The starting design is an antibody Fv modelled against an S24 family peptidase from a Gammaproteobacteria bacterium, with CDR-H3 and the light chain forming the interface.

Target sequence, possibly one domain of the protein: MDGCANNEPYALQVTDSSMEPEFPKGCVIISEPNGVLENGCYVIGSDGGELVFRQLLIDDRGWRLHALQGDHADIPIDGPEAIRGRVVQRAGKSRKDRKAYL

Starting design: VH: EVQLVQSGAEVKKPGASVKVSCKASGYTFTDYAISWVRQAPGQRLEWMGYINPKSGETKYNEKFTGRVTITRDTSASTAYMELSSLRSEDTAVYYCARPGRGPGTELSHYFAYWGQGTLVTVSS VL: DIQMTQSPSSLSASVGDRVTITCRASQDVLDLLNWYQQKPGKAPKLLLYYASFLRSGVPSRFSGSGSGTDYTLTISSLQPEDFATYFCQQSFEFPLTFGGGTKVEIK

Co-folded model of the target and the binder:
């Protein structure tokens, strides 16, 4: 039961403004593939084969991928299969922008 | 168990070439990049380049432009690094290394697994 | 290229001491900073990645901190097996670059 390769966190750079102001364009986010999924957490998801970075919402309406900027429609998803990882850390362009999401 | 096993030590004269192999096992070879990193005696580690084994695409440190070629044989799960026009300052231990994994567009170049190293000695 | 500067270049410490090693990048590397241990004649061993993530199997006395350009590796209680050279490495942009190393000697 050693460290499995599918546990390995990975880093992505945020390339648009859809998750501002919490995740400014250009910041680096670190995702855990096996992170616990819960309402309100931040995730890397798949939409039509493309990676998207969104807030995961789980409630009576189901699972959906929500952009923090209000000009993006929620993306309904069927469940955890669309999720590639839970975002656990942000690093920004300034040293004070580091934040953990536990 | 992930393993990277490199070919044995080499002694070369200036102007020659060397080709070092790195045989991978314990994982799907085409799922991870292979980087090459060298260390001259008493010196820092120096990244030389990587190959994406699925596509064959490479990226090189410009310091080695024109002298380094990284290739692979997917059927043998083996990567190769060839360094040409050798000089005495190319005397070093050469390592292959494998990074972590992500969905394919990620910044995952931390080196979790290393070969045992191959000493290349360049002397006249 | 991003230049990586480590300090100190060497240090001597006793078993049980708290040891702190610093790494400074010539520009922000956005937590894409990794730490390796290397013993004589051996390949480097990854200790920490993304500044503060501890690799599975690495003892918890190792920790990483910092952000931006300034990063720190801490060994909370030095053990005899921790005699080694420690290197930082940035993975923010190519070419990937390593620090010059910090040699830790046990008294």
């Amino acid at each position: 039961m050693d460290g499995c390769a599918n546990n390995e966190p990975y880093a992505l750079q945020v390339t648009d403004s859809s998750m501002e102001p919490e995740f400014p364009k250009g910041c680096v986010i670190i995702s855990e593939p096996n992170g616990v999924l819960e309402n309100g957490c931040y995730v890397i998801g798949s939409d039509g084969g493309e990676l998207v970075f969104r807030q995961l919402l789980i409630d009576d309406r189901g699972w959906r991928l929500h952009a923090l900027q209000g000009d993006h429609a929620d993306i309904p998803i069927d469940g955890p299969e669309a999720i590639r990882g839970r975002v656990v850390q942000r690093a920004g362009k300034s040293r004070k922008d580091r934040k953990a999401y536990l | 168990e992930v393993q990277l096993v490199q070919s044995g030590a080499e002694v070369k004269k200036p102007g020659a070439s060397v080709k070092v192999s790195c045989k991978a096992s314990g994982y799907t070879f085409t799922d991870y990049a292979i980087s090459w990193v060298r260390q001259a005696p008493g010196q820092r580690l120096e990244w030389m380049g990587y190959i994406n084994p699925k596509s064959g695409e490479t990226k090189y440190n410009e310091k080695f432009t024109g002298r380094v070629t990284i290739t692979r044989d997917t059927s043998a799960s083996t990567a190769y690094m060839e360094l040409s026009s050798l000089r005495s300052e190319d005397t070093a231990v050469y390592y292959c290394a494998r990074p972590g994994r992500g969905p394919g567009t990620e910044l995952s170049h931390y080196f979790a697994y290393w070969g045992q190293g191959t000493l290349v000695t360049v002397s006249s | 290229d991003i230049q990586m500067t480590q300090s100190p270049s060497s240090l001597s410490a006793s078993v049980g001491d708290r040891v702190t090693i610093t790494c400074r990048a010539s520009q922000d590397v956005l937590d894409l900073l990794n730490w390796y241990q290397q013993k004589p004649g051996k390949a480097p061993k990854l200790l920490l990645y993304y500044a503060s993530f501890l690799r599975s199997g690495v003892p918890s006395r190792f920790s990483g901190s910092g952000s931006g350009t300034d990063y720190t590796l801490t060994i909370s209680s030095l053990q005899p097996e921790d005699f080694a050279t420690y290197f930082c490495q940035q993975s923010f942009e190519f070419p990937l670059t390593f620090g010059g190393g910090t040699k830790v000697e046990i008294k």

Every structure and outcome here comes from prediction, and none has been measured. Numbering is sequential along each chain. H: and L: mark the binder's heavy and light chains, and residues without a prefix belong to the target.

From CDR-H3, H:L107 lies along the strand residues A11, L12 and Q13, while H:P103 touches Y10 and L51, and H:Y110 hydrogen bonds to the backbone of P9. CDR-L1 covers V28 and the stretch from A91 to K93, with L:D31 making a hydrogen bond to Q89 and a salt bridge to R98. In CDR-L2, L:Y50 and L:F53 sit over P9 and I30, and L:Y50 also hydrogen bonds to the backbone of A11. The framework contributes L:Y49 against P9 and L:S67 against R95.

Round 1 tries H:R101V in CDR-H3, where the arginine only grazes E8 and Y10. The variant scores level with the starting design, which remains the running best. Valine settles against both residues, but H:P103 loses touch with L51. The small gain in packing may simply be offset by that loss.

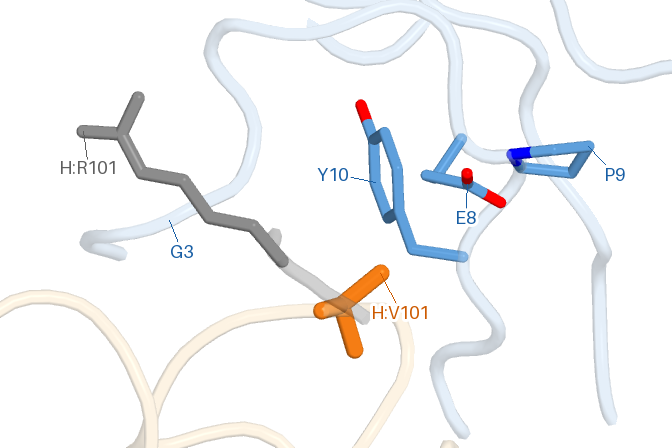
H:R101V near G3, E8, P9 and Y10, with the old side chain gray, the new one orange and target residues blue. These views use one predicted model apiece and draw its polar contacts as dashes; a bond that most other predictions lack is treated as absent in the text.

Round 2 combines H:A33Y, L:L30Y and L:F53Y. The CDR-H1 alanine has no lasting target contact, the CDR-L1 leucine rests on V28, G92 and K93, and the CDR-L2 phenylalanine covers P9, I30 and V88. This design scores above the running best, and all three mutations carry forward.

H:Y33 still makes no regular contact. L:Y30 meets the same residues as the leucine, and L:Y53 keeps P9 and I30 but leaves V88. A broad ring may cover the surface around G92 better, since glycine has no side chain in the way. The contacts show no clear gain, however, and no single mutation can take the credit.

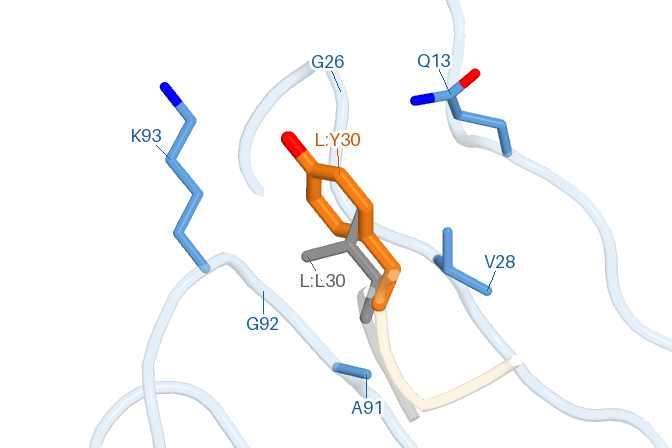
L:L30Y among Q13, G26, V28, A91, G92 and K93.

Round 3 makes H:L107F, L:Y49V and L:Y53E. The leucine lies on A11, L12 and Q13, both tyrosines touch P9, and L:Y53 also reaches I30. The result falls far below the running best, and the complex has no reliable predicted arrangement. There are therefore no new contacts to read. Taking two rings off P9 could remove important packing, and phenylalanine may fit the strand poorly, but these effects cannot be separated.

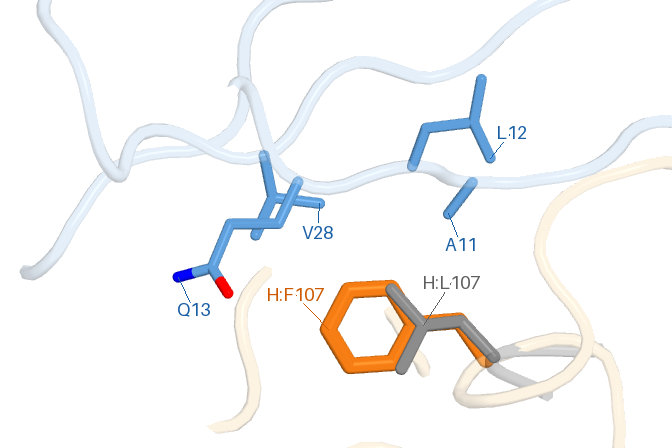
H:L107F with A11, L12, Q13 and V28.

Round 4 tests L:D28T alone, at a CDR-L1 position where aspartate leans against K93. It scores above the running best and takes its place. Threonine keeps that contact and adds a hydrogen bond to the K93 backbone. Across the interface, H:R101 comes onto Y10 as H:P103 leaves it, and H:Y110 and L:Y50 lose their contacts with P9.

Aspartate might seem the natural partner for lysine, but it forms no salt bridge here. A small neutral side chain able to donate a hydrogen bond appears to suit this loop better, though the wider rearrangement may also contribute.

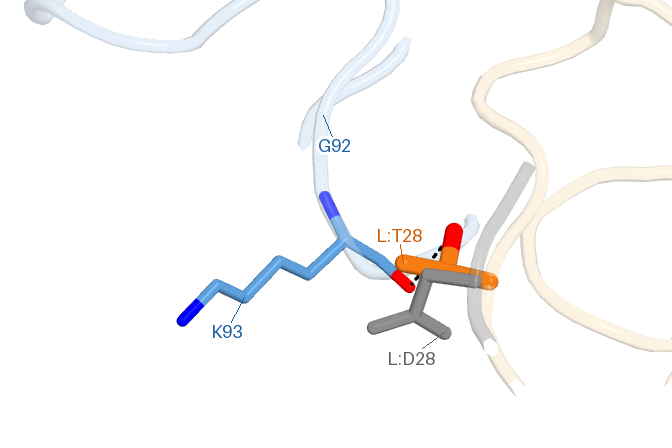
L:D28T beside G92 and K93.

Round 5 brings together L:T28D, L:Y30F and L:S52G. Going in, L:T28 holds the K93 backbone, L:Y30 covers V28, G92 and K93, and L:S52 in CDR-L2 just brushes R98. The combination scores below the running best and is dropped.

The hydrogen bond to K93 disappears, and the contacts around P9 and Y10 return to their pattern before round 4. Phenylalanine keeps the tyrosine's partners and adds A91, while glycine has no persistent contact. Undoing the threonine is a plausible cause, though the other two mutations may share in it.

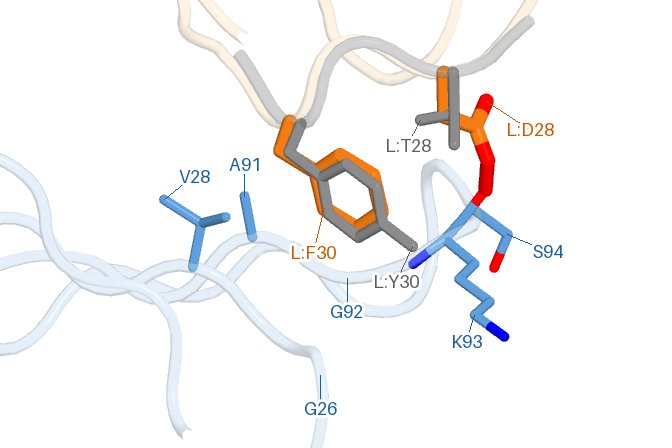
L:Y30F and L:T28D with G26, V28, A91, G92, K93 and S94.

Round 6 is H:P103G, at a CDR-H3 proline that no longer holds a steady contact. The design scores about even with the running best, so proline stays. Glycine does not engage the target either. Exchanging a rigid residue for a flexible one seems to matter little at this point in the loop.

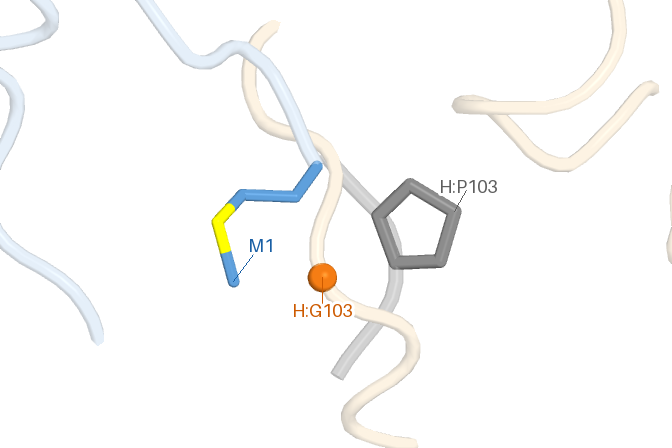
H:P103G, with M1 of the target.

Round 7 applies H:L107N, L:T28R and L:Y53L. These replace the leucine on A11 through Q13, the threonine bonded to K93 and the tyrosine on P9 and I30. Far below the running best is where this one scores, and the prediction settles on no dependable binding mode. Asparagine puts a polar group in a packing position, arginine brings positive charge near a lysine, and leucine gives up a ring. Any of these could be costly.

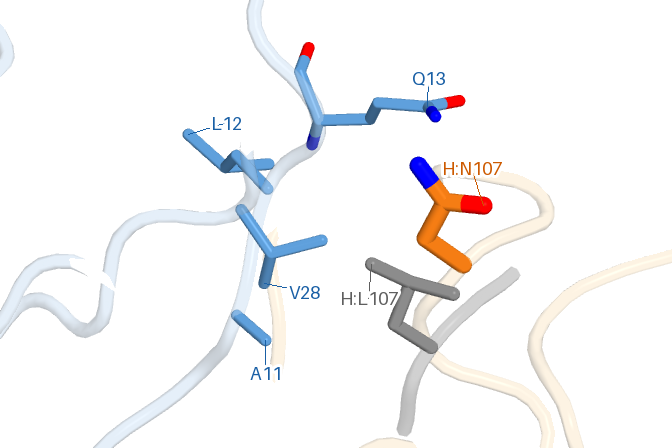
H:L107N shown with A11, L12, Q13 and V28.

Round 8 makes the single mutation L:Y53R, again at the ring that spans P9 and I30. It scores below the running best, and tyrosine is retained. Arginine stays on P9 and forms a salt bridge with E32, and the backbone of L:G66 gains a hydrogen bond to R98, but the I30 contact is gone. The new polar interactions apparently do not repay the lost hydrophobic packing, perhaps because water competes for charged groups at a protein surface.

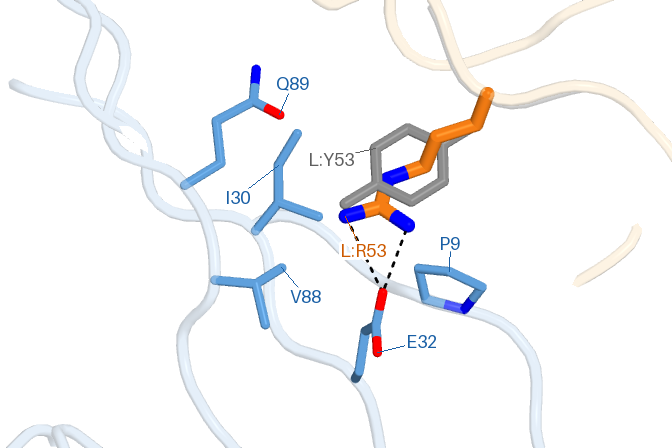
L:Y53R among P9, I30, E32, V88 and Q89.

Round 9 joins H:G104P and H:S108N, at two CDR-H3 positions without stable target contacts, with L:T28D at the threonine bonded to K93. The variant comes in below the running best, and none of it is kept.

Proline stays clear of the target, and asparagine only skims Y10. Aspartate again lacks the bond to the K93 backbone. H:P103 returns to Y10 and L51 and H:Y110 to P9, while H:R101 leaves Y10 and H:T105 loses a hydrogen bond to the A11 backbone. The resemblance to round 5 points toward L:T28D, although the CDR-H3 mutations are not tested apart from it.

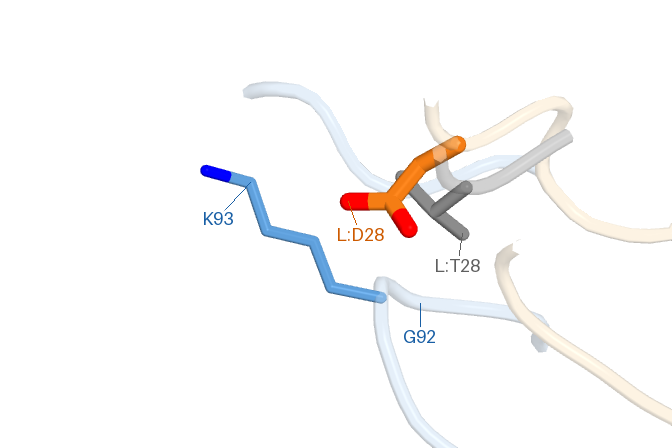
L:T28D next to G92 and K93.

Round 10 tries H:T105D, replacing the CDR-H3 threonine that hydrogen bonds to the backbone of A11. It scores neither above nor below the running best to any clear degree, and is not adopted. Aspartate gives up the bond and finds no regular partner, which suggests that this bond contributes little.

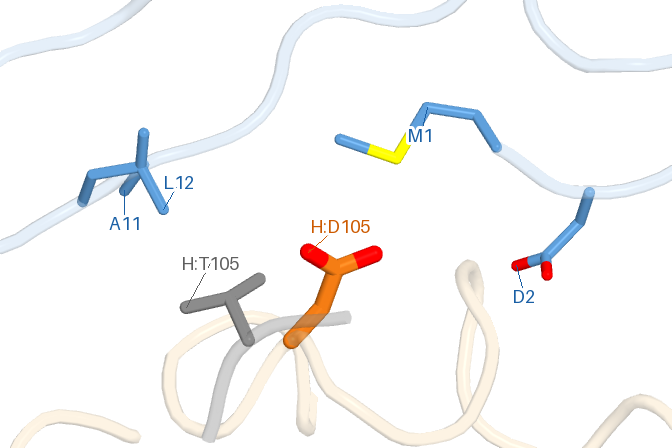
H:T105D with M1, D2, A11 and L12.

Round 11 introduces H:L107E by itself, at the leucine lying along A11, L12 and Q13. This scores below the running best, so leucine remains. Glutamate keeps no consistent contact with the target, H:T105 loses its bond to A11, and L:L32 now touches A11. Round 10 suggests the lost bond is minor, so the missing leucine packing is the likelier cause. A carboxylate is expensive to bury against a largely uncharged strand.

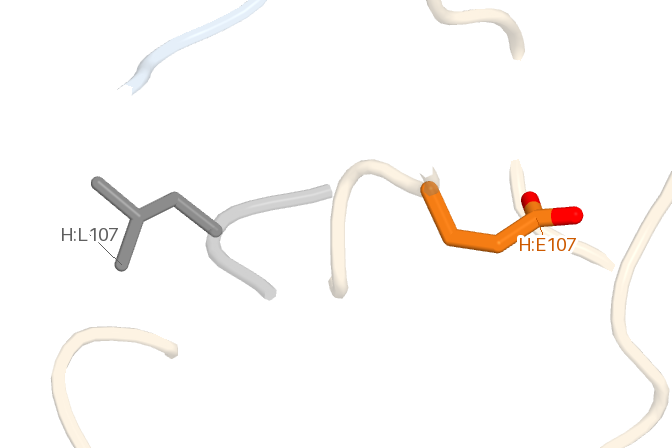
H:L107E, with the old binder laid onto the new pose and no target residue near enough to draw.

Round 12 combines H:G100M, H:T105D and L:S91G. In CDR-H3, the glycine makes only glancing contact with A5 and E8, and the threonine bonds to the A11 backbone. The CDR-L3 serine has no lasting contact. Together they score above the running best, and all three carry forward.

Methionine rests against E8, aspartate lightly touches L12, and L:G91 stays off the target. H:E106 now meets Y10, and H:L107 forms a backbone-to-backbone hydrogen bond with A11. CDR-H3 seems to seat more closely against the strand. Since H:T105D alone made little difference, the gain probably involves one or both of the other mutations, possibly in concert with it.

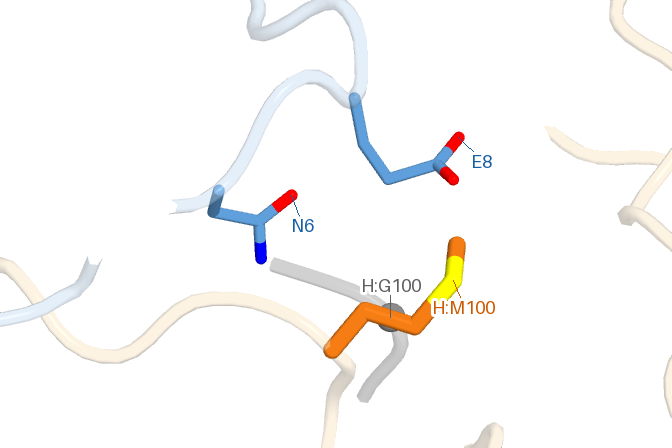
H:G100M beside N6 and E8.

Round 13 makes L:D31G, L:L32P and L:Y53P. The aspartate bonds to Q89, touches A91 and pairs with R98, and its neighbouring leucine sits on V28. The tyrosine covers P9 and I30 and by now also hydrogen bonds to E32. The design scores far below the running best, with no trustworthy placement on the target. Glycine removes the polar anchor of CDR-L1, and the prolines may distort both CDR-L1 and CDR-L2, so the cause cannot be narrowed to one position.

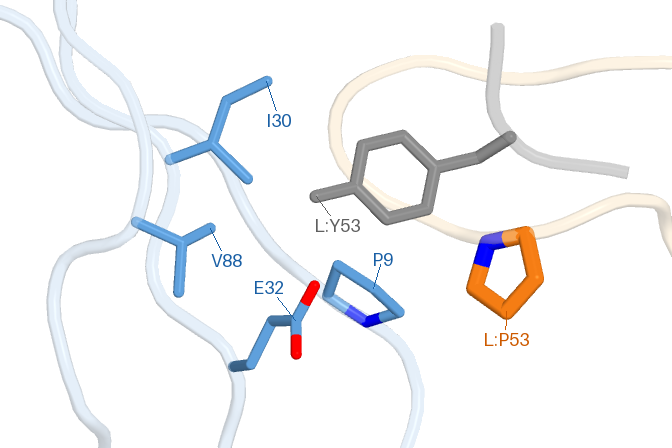
L:Y53P, with the variant laid onto the earlier design's pose, near P9, I30, E32 and V88.

Round 14 tests H:D105L, H:L107N and L:Y49A. H:D105 hardly reaches L12, whereas H:L107 bonds to the A11 backbone and packs against A11, L12, Q13 and V28. L:Y49 rests on P9 and hydrogen bonds to E8. This set lands far below the running best and is discarded.

The new leucine finds Y10, but asparagine keeps only its packing on A11, and alanine loses both of the tyrosine's partners. L:Y50 shifts its hydrogen bond from the backbone of A11 to that of P9, and L:S67 gains one to the R95 backbone. H:R101 loses a bond to the E8 backbone, and H:E106 leaves Y10. The grip on E8 through Q13 thins overall, most plausibly through H:L107N, L:Y49A or both.

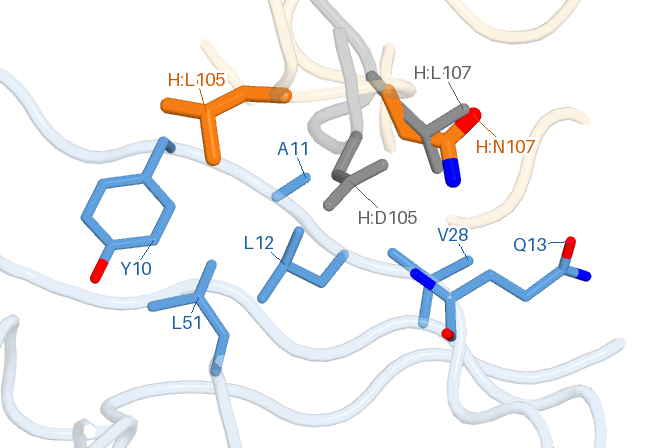
H:L107N and H:D105L with Y10, A11, L12, Q13, V28 and L51.

Round 15 is L:Y30I alone, where the ring now covers V28, A91, G92 and K93. The variant scores far below the running best. Isoleucine keeps the first three contacts but loses K93. Leucine, phenylalanine and tyrosine all reach that lysine, so isoleucine's shape, branched next to the backbone, may be the difficulty. One lost contact only partly explains so large a drop.

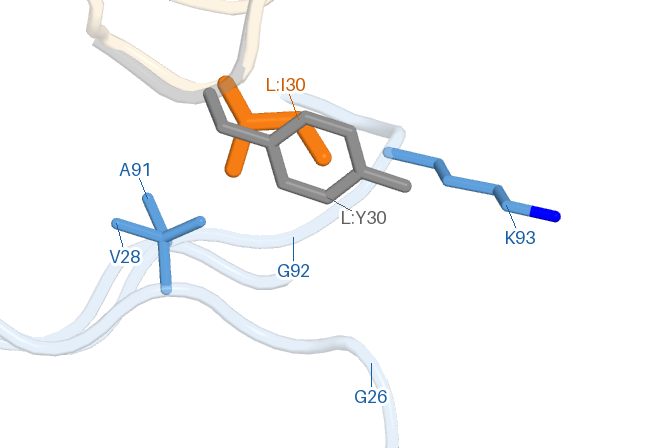
L:Y30I among G26, V28, A91, G92 and K93.

The best design overall is the one from round 12, which scores far above the start and has a confidently predicted interface. It carries H:A33Y, H:G100M, H:T105D, L:D28T, L:L30Y, L:F53Y and L:S91G.

Final design: VH: EVQLVQSGAEVKKPGASVKVSCKASGYTFTDYYISWVRQAPGQRLEWMGYINPKSGETKYNEKFTGRVTITRDTSASTAYMELSSLRSEDTAVYYCARPMRGPGDELSHYFAYWGQGTLVTVSS VL: DIQMTQSPSSLSASVGDRVTITCRASQTVYDLLNWYQQKPGKAPKLLLYYASYLRSGVPSRFSGSGSGTDYTLTISSLQPEDFATYFCQQGFEFPLTFGGGTKVEIK

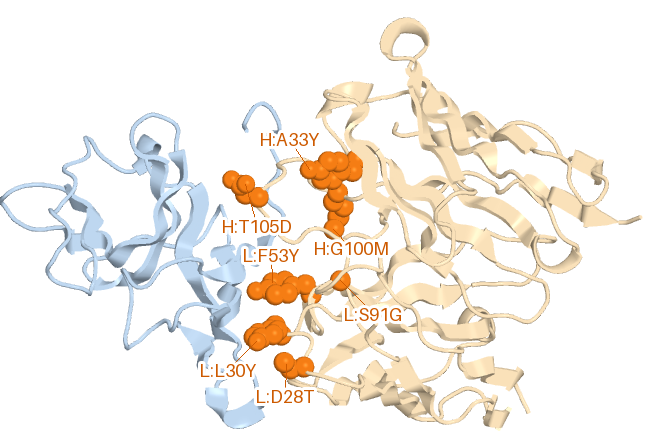
The whole final complex, with the target pale blue, the binder pale orange and side chains that differ from the start as orange spheres.

For this target, the predictions favor a binder that holds two neighbouring regions. Along E8 through Q13, they favor leucine at H:107, packed against the strand and V28, with its backbone bonded to A11. H:M100, H:R101 and H:E106 add cover over E8 and Y10. Tyrosines at L:49, L:50 and L:53 supply rings for P9, Y10, A11 and I30, along with hydrogen bonds to E8, A11 and E32.

Around V28 and Q89 through K93, they favor tyrosine at L:30, reaching as far as K93, and threonine over aspartate at L:28, although the final model shows that threonine only packing on K93. L:D31 and L:L32 keep their contacts from start to finish, the first with Q89 and R98 and the second with V28, but neither is tested alone.

The clearest things to avoid are isoleucine at L:30, glutamate at H:107 and trading the ring at L:53 for arginine, even when that earns a salt bridge. Combinations that remove several packing side chains at once fare especially poorly. H:101, H:103 and H:105 each tolerate the single substitution tried, which makes them the likeliest places to vary without weakening predicted binding.